# Mutating a minibinder against the LexA repressor

The target was the LexA repressor from *Thermotoga* sp.

Target sequence: MKDLTERQRKVLLFIEEFIEKNGYPPSVREIARRFRITPRGALLHLIALEKKGYIERKNGKPRALRVSKSIRNKIPLIGEIRAGEKREAIEYLEDYIEIPESFLSSGYDHFLLKVKGESMIEEHICDGDLVLVRRQDWAQNGDIVAAMVDGEVTLKKFYQRGDTVELRPANREMSSMFFKAEKVKILGKVVGVFRKL

Starting binder: GLGWNIRLPGPPQTPAQDLEERMKKLKKEAKKYDKARKKVYKKVKKLAKKAIKKGDDDYLKQFLSILSKYFATPDLKSQEKGLKAAEKLAKKFD

In silico complex, binder last:
Amino acid sequence: MKDLTERQRKVLLFIEEFIEKNGYPPSVREIARRFRITPRGALLHLIALEKKGYIERKNGKPRALRVSKSIRNKIPLIGEIRAGEKREAIEYLEDYIEIPESFLSSGYDHFLLKVKGESMIEEHICDGDLVLVRRQDWAQNGDIVAAMVDGEVTLKKFYQRGDTVELRPANREMSSMFFKAEKVKILGKVVGVFRKL
Amino acid sequence: GLGWNIRLPGPPQTPAQDLEERMKKLKKEAKKYDKARKKVYKKVKKLAKKAIKKGDDDYLKQFLSILSKYFATPDLKSQEKGLKAAEKLAKKFD
Repeated sequence: MKDLTERQRKVLLFIEEFIEKNGYPPSVREIARRFRITPRGALLHLIALEKKGYIERKNGKPRALRVSKSIRNKIPLIGEIRAGEKREAIEYLEDYIEIPESFLSSGYDHFLLKVKGESMIEEHICDGDLVLVRRQDWAQNGDIVAAMVDGEVTLKKFYQRGDTVELRPANREMSSMFFKAEKVKILGKVVGVFRKL
Repeated sequence: GLGWNIRLPGPPQTPAQDLEERMKKLKKEAKKYDKARKKVYKKVKKLAKKAIKKGDDDYLKQFLSILSKYFATPDLKSQEKGLKAAEKLAKKFD
């Protein structure tokens, strides 16, 4: 459900990932270190998660917590991304969609976007599709990316040569756009496409 | 019901696997580097191995970001800035 703050959601996801990787839950100090907050601040997040039914804890026992309600496979559908100040991307949550964990890249965060238009039809990404975006601020040549340029989000194939980035449509009726690399903010790499038939 | 038409653009990879792949690419590029750039590459390689051994996904992702920003070109000054950033990152996760 949408009852978690963004910070609380990230703390819960960290706990889930830590348990998966290590076989035991993180300590309060490990959470505090991960989020660069005080141990008291980390504890307050755990109390909130417990009150909301996402974890169970035992006071005074180190690492005595477990996840009661997982959110790892509930991926945010972002309805709009707008340019903020200082090259910030401001995301407006529309919903959460359950995605099978086998499609998610371990160690990465993800979000979903709904495709508008036909710029990627030759990669079989069509208007109205959902694209699964793996959050990263880098790309390699040939990647399909969600990128912000000139205050707008676009889906394109990424190519970089030196300081020049080509954002190439997969549509023979459309032309590439070229930008200085500093003007391109990579939001993530497209790693999946979902279409309701 | 919802029908799925799944297209995976490549195999799902962890940040460690992504860094390993990126370092293989850099290794191939570095074979053509002069002495100064090879020296920088060797130091970055050592730091990348340390990051992979540590296994911290945030560390690995920030390392990948550094490589993308500073090693997109073979320019020595850019790569020296990348090395300094990678050294600072290593201390942060020490």

All structures and effects on binding described here came from computation rather than experiment.

## Design 1: I6F + Q13L

I6F + Q13L rendered the binder far less potent in predicted binding than the starting baseline. Binder I6, on the strand, had rested against target F103, while loop residue Q13 had grazed target S105, S106, Y108 and R134. The mutant could not be placed reliably, so contacts offered no explanation. Both mutations were dropped.

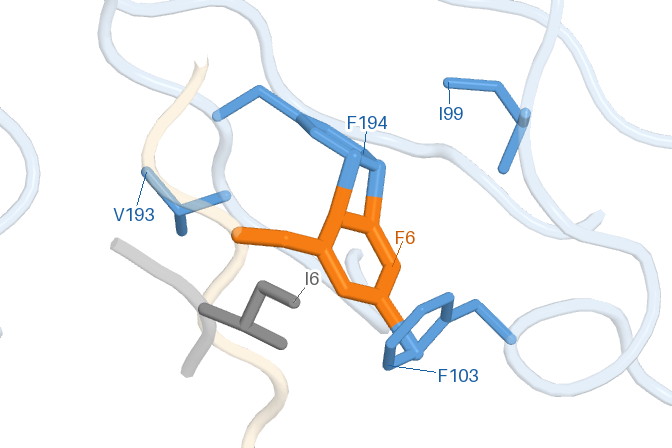
I6F near target I99, F103, V193 and F194, with the old side chain gray, the new one orange and target residues blue. These views use one predicted model apiece and draw its polar contacts as dashes; a bond that most other predictions lack is treated as absent in the text.

## Design 2: T14V

The binder bearing T14V was predicted to engage the target less tightly than the baseline did. Binder loop residue T14 had lightly touched target S106 and Y108. Valine replaced its hydroxyl with a methyl, perhaps a poor match for these polar neighbours, but no dependable pose supported that inference. T14 stayed.

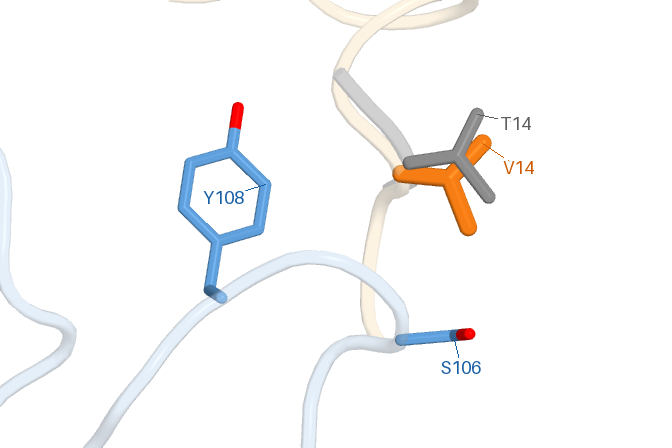
T14V beside target S106 and Y108.

## Design 3: T73S

With T73S applied, predicted binding was enhanced. In a binder loop, T73 had leaned on target G162, which the smaller serine only brushed. Binder R7 also lost its salt bridge to target E123, so the contacts did not account for the gain. This design became the baseline.

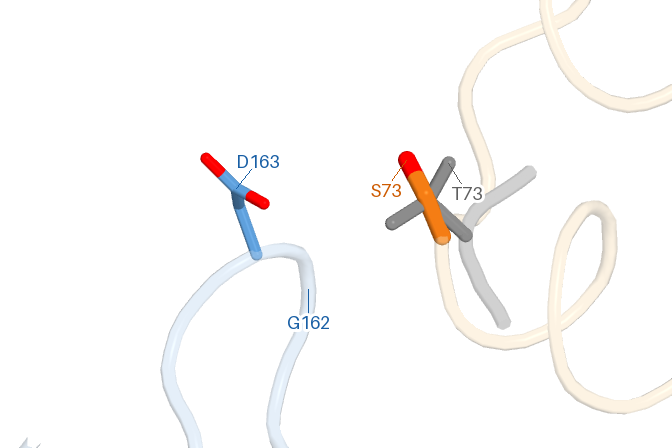
T73S beside target G162 and D163.

## Design 4: P9F + L60A

P9F + L60A made modelled binding much weaker than the baseline's. Binder loop residue P9 had sat against target V191, whereas L60, in the third helix, had no lasting target contact. Shortening a leucine can loosen a fold, but the mutant's placement was uncertain and neither mutation could be singled out. Neither was kept.

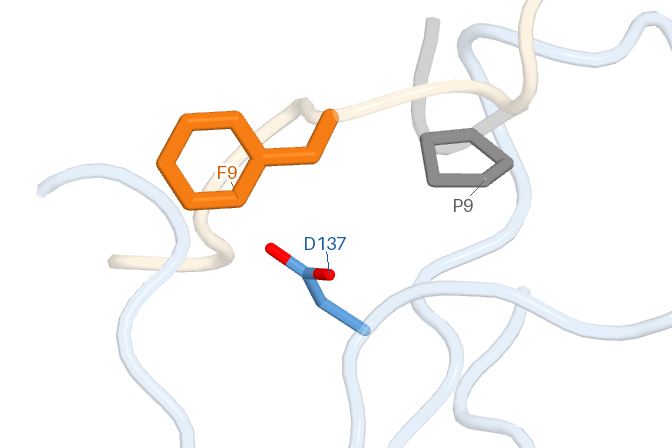
P9F with target D137, the old binder overlaid on the new pose.

## Design 5: L2N + A90E

The binder carrying L2N + A90E was computed to hold the target far less tightly than the baseline did. Binder L2, in the N-terminal loop, had skimmed target K196, and A90, in the fourth helix, had no steady partner on the target. Both positions became polar, but without a trustworthy pose the cause remained unclear. The baseline stood.

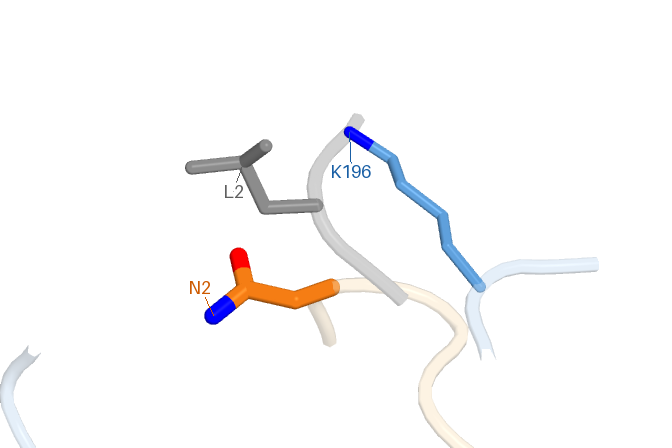
L2N beside target K196.

## Design 6: P9F + D34N

With P9F + D34N applied, predicted binding was reduced. Where binder P9 had met only target V191, F9 spread across I125, I144 and V190 through V193, and formed a backbone hydrogen bond with V191. Binder loop position 34 had no steady target contact before or after.

Elsewhere, binder L2 and Q13 gained contacts, but R7 left target H124 and binder K25 lost its hydrogen bond to target Q140. Those losses, or removing the charge of D34, may have outweighed the added packing. The pair was discarded.

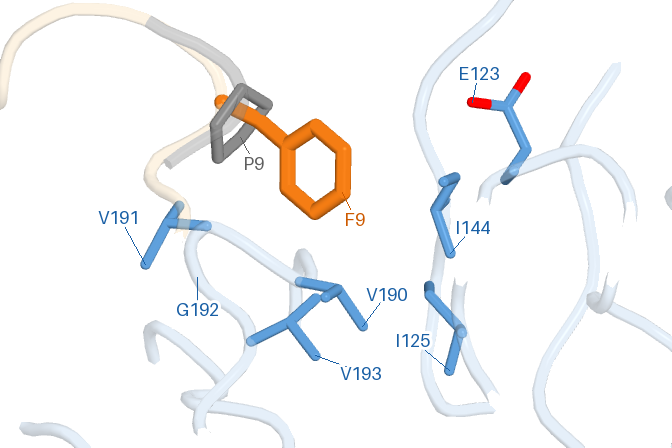
P9F among target I125, I144, V190, V191 and V193.

## Design 7: G3K + N5E

G3K + N5E rendered the binder more potent in predicted binding. Binder loop position 3 and strand position 5 kept their backbone hydrogen bonds to target L197 and R195, respectively. Both new side chains lay against L197, and E5 added a salt bridge to R195. Side-chain contacts plausibly reinforced the backbone pairing, though the credit could not be divided. Both mutations joined T73S in the baseline.

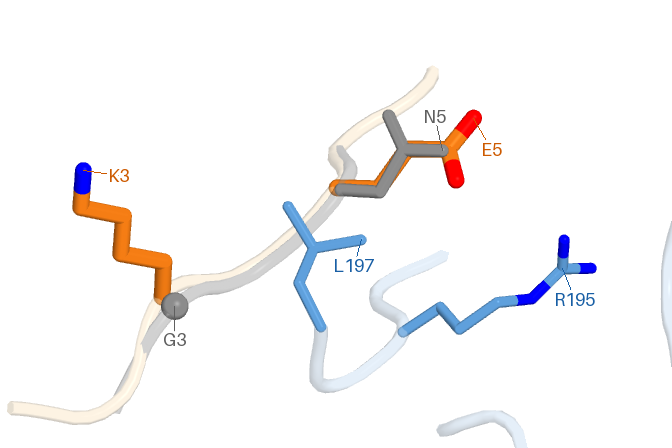
N5E and G3K beside target R195 and L197.

## Design 8: W4N + P15F

The binder bearing W4N + P15F was predicted to engage the target much less tightly than the baseline did. Binder strand residue W4 had nestled against target L130, F194, R195 and K196. P15, in the binder's first helix, had met target G107 and Y108. No reliable pose emerged, but losing the aromatic ring at position 4 and crowding at position 15 were both possible causes. Neither mutation was retained.

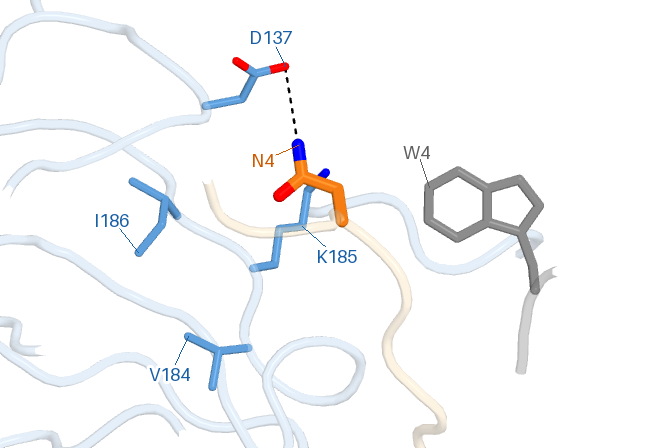
W4N with target D137, V184, K185 and I186, the old binder overlaid on the new pose.

## Design 9: W4F + P12I

With W4F + P12I in place, modelled binding was reduced. Of the tryptophan's target partners, binder F4 retained only K196. In the binder's loop, I12 kept the proline's contacts with target F103 and S105 but lost L104. Binder R7 also let go of target H124, although binder Q13 gained a backbone hydrogen bond to target R134. Proline's rigidity may have helped position this stretch, but the pair did not isolate that effect. The baseline was unchanged.

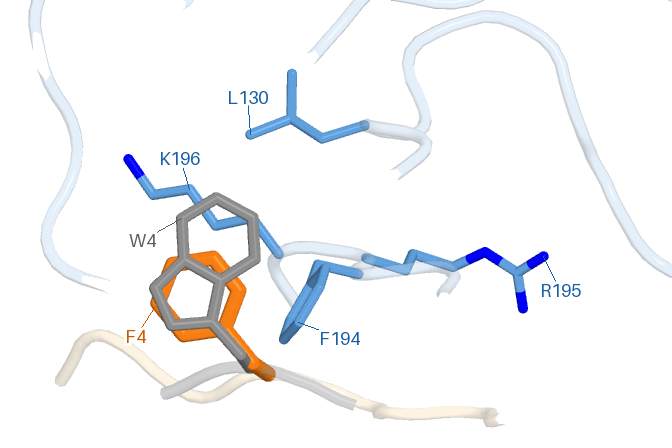
W4F among target L130, F194, R195 and K196.

## Design 10: T14S + K25L

T14S + K25L left predicted binding about as potent as the baseline's. Binder S14 grazed target S106 and Y108 as threonine had and, unlike valine, preserved a hydroxyl. In the binder's first helix, L25 gave up the lysine's hydrogen bond to target Q140, suggesting that this bond mattered little. The mutations were not carried forward.

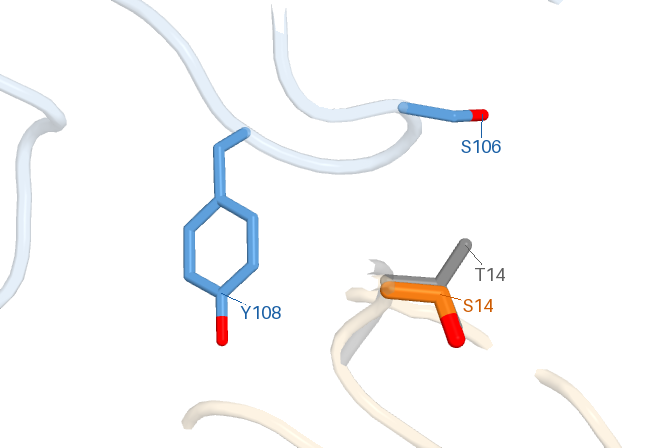
T14S beside target S106 and Y108.

## Design 11: K3G + P9F

The binder bearing K3G + P9F was computed to engage the target more tightly than the baseline did. Binder F9 again reached beyond the proline's footprint to cover target I125, I144 and V190 through V193, with a backbone hydrogen bond to V191. Restoring binder G3 preserved the backbone bond to target L197 but removed the packing there. Binder E5 lost its salt bridge to target R195 and its contact with L197.

Covering a hydrophobic patch with an aromatic ring probably outweighed these losses. However, P9F had fared worse alongside L60A or D34N on an earlier baseline, so context appeared to matter. This design became the baseline.

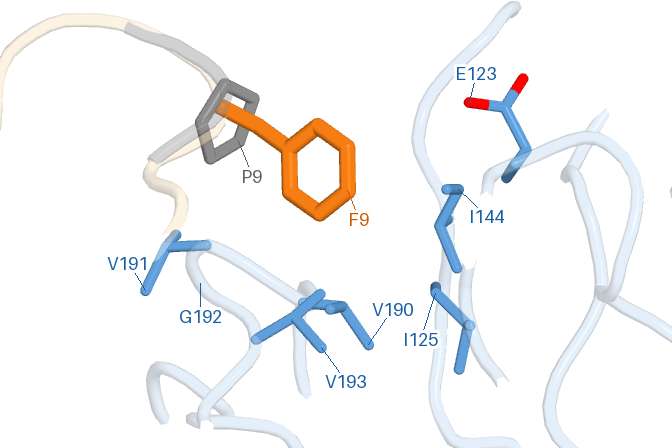
P9F among target I125, I144, V190, V191 and V193.

## Design 12: K25E + K61I

With K25E + K61I applied, predicted binding was roughly maintained. Binder position 25 still hydrogen-bonded to target Q140 despite the charge reversal, as an amide can both donate and accept. In the binder's third helix, I61 lost the lysine's hydrogen bond to the target G107 backbone but stayed against Y108 and W138. A hydrocarbon chain seemed sufficient beside those rings. The baseline was kept.

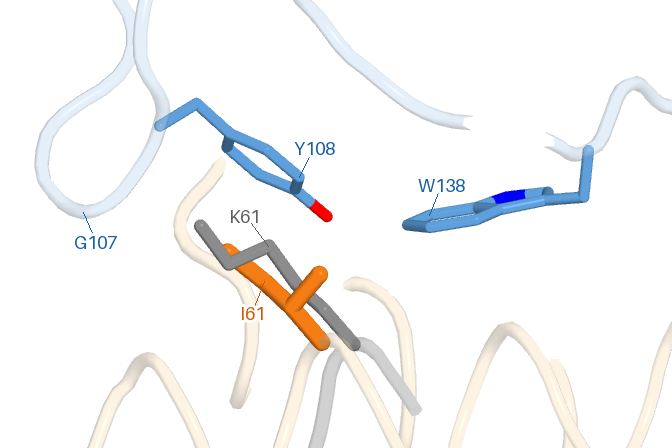
K61I beside target G107, Y108 and W138.

## Design 13: Q13L

Q13L rendered the binder far less potent in modelled binding. Binder Q13 had only brushed the target, whereas L13 pressed against target S105, Y108 and R134 and hydrogen-bonded to S105 through its backbone. Meanwhile, binder F9 lost target I125 and I144, and binder L2 lost target P100. Seating the leucine may have pulled the loop partly off the hydrophobic patch. Q13L was dropped, and its effect alone suggested that it could have caused the decline in design 1.

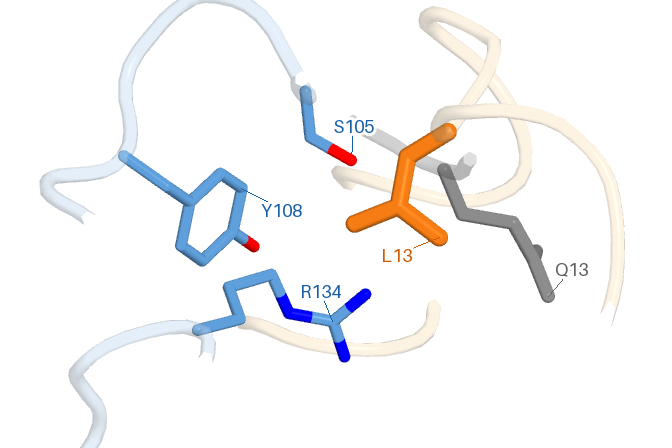
Q13L beside target S105, Y108 and R134.

## Design 14: G3K + A72S

The binder carrying G3K + A72S was expected to hold the target about as tightly as the baseline did. Binder K3 regained its packing against target L197, and loop residue S72 added a hydrogen bond to target Q160 while preserving the alanine's contact. These additions were perhaps minor, or offset by losses such as the salt bridge from binder D57 to target K21. Neither mutation was adopted.

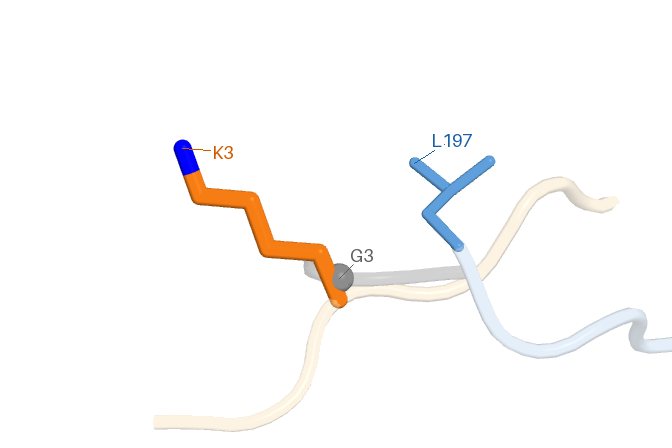
G3K beside target L197.

## Design 15: Q13K + R22A

With Q13K + R22A applied, computed binding was essentially maintained. Like glutamine, binder K13 only skimmed target S105, S106, Y108 and R134. Position 22, in the binder's first helix, scarcely reached target Q140 either way. Binder F9 lost target I125 but kept I144, consistent with lysine disturbing the loop less than leucine had. The baseline stood.

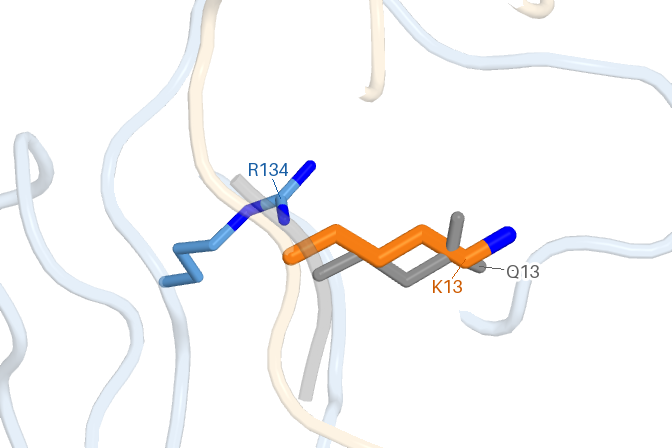
Q13K beside target R134.

## Design 16: W4F

W4F made the binder neither clearly more nor less potent in predicted binding. Binder F4 lost target I97 but stayed against L130, F194, R195 and K196, so a smaller aromatic ring apparently sufficed. This pointed toward P12I as the liability in design 9, although the baselines differed. W4 was retained.

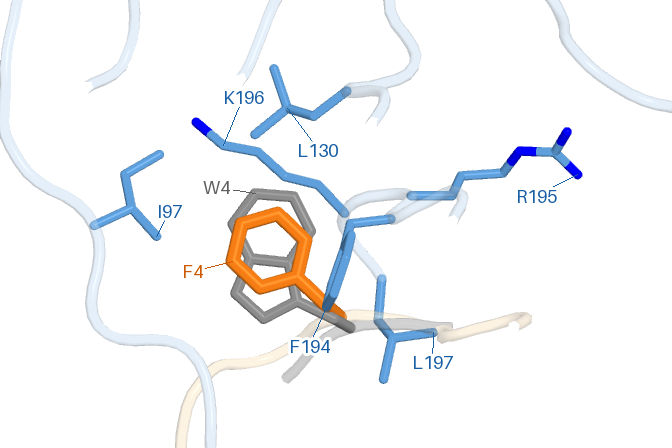
W4F among target I97, L130, F194, R195 and K196.

## Final design: N5E + P9F + T73S

Design 11 was the best overall, with far better predicted binding than the start and a confidently modelled interface.

Final sequence: GLGWEIRLFGPPQTPAQDLEERMKKLKKEAKKYDKARKKVYKKVKKLAKKAIKKGDDDYLKQFLSILSKYFASPDLKSQEKGLKAAEKLAKKFD

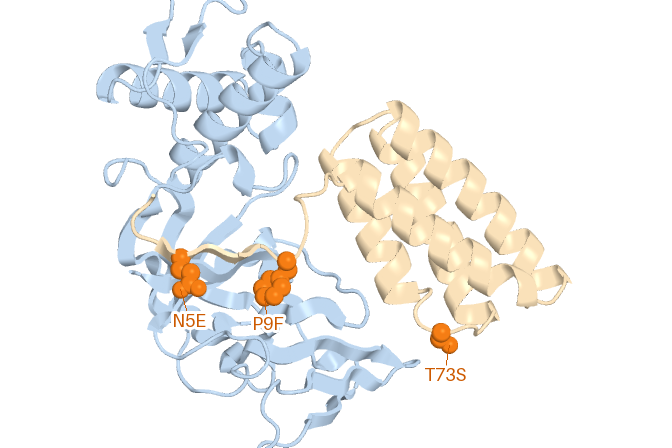
The final complex, with the target pale blue, the binder pale orange and the side chains changed by N5E + P9F + T73S as orange spheres.

## What the predictions favored

The predictions favored a binder whose backbone paired with the target's C-terminal segment, with binder positions 3, 5, 7 and 9 hydrogen-bonded to target L197, R195, V193 and V191. The best design had an aromatic residue at position 4 against target L130 and F194, aliphatic side chains at 6 and 8 against target F103, and phenylalanine at 9 on the patch around target I125 and I144. Binder F9 and E5 both arrived in paired mutations, and only serine at 73 improved predicted binding by itself.

The binder's helices completed the interface, with acidic D18 meeting target Y108 and R134, and binder K61, L64 and S68 covering target W138. Binder positions 22 and 25 seemed permissive, and 61 accepted isoleucine.

In the binder's loop, the predictions favored keeping proline at 12, a polar side chain at 13 and a hydroxyl at 14. The clearest things to avoid were leucine at 13 and valine at 14. Evidence against a small polar residue at 4, or against replacing P12 or P15, came only from paired mutations.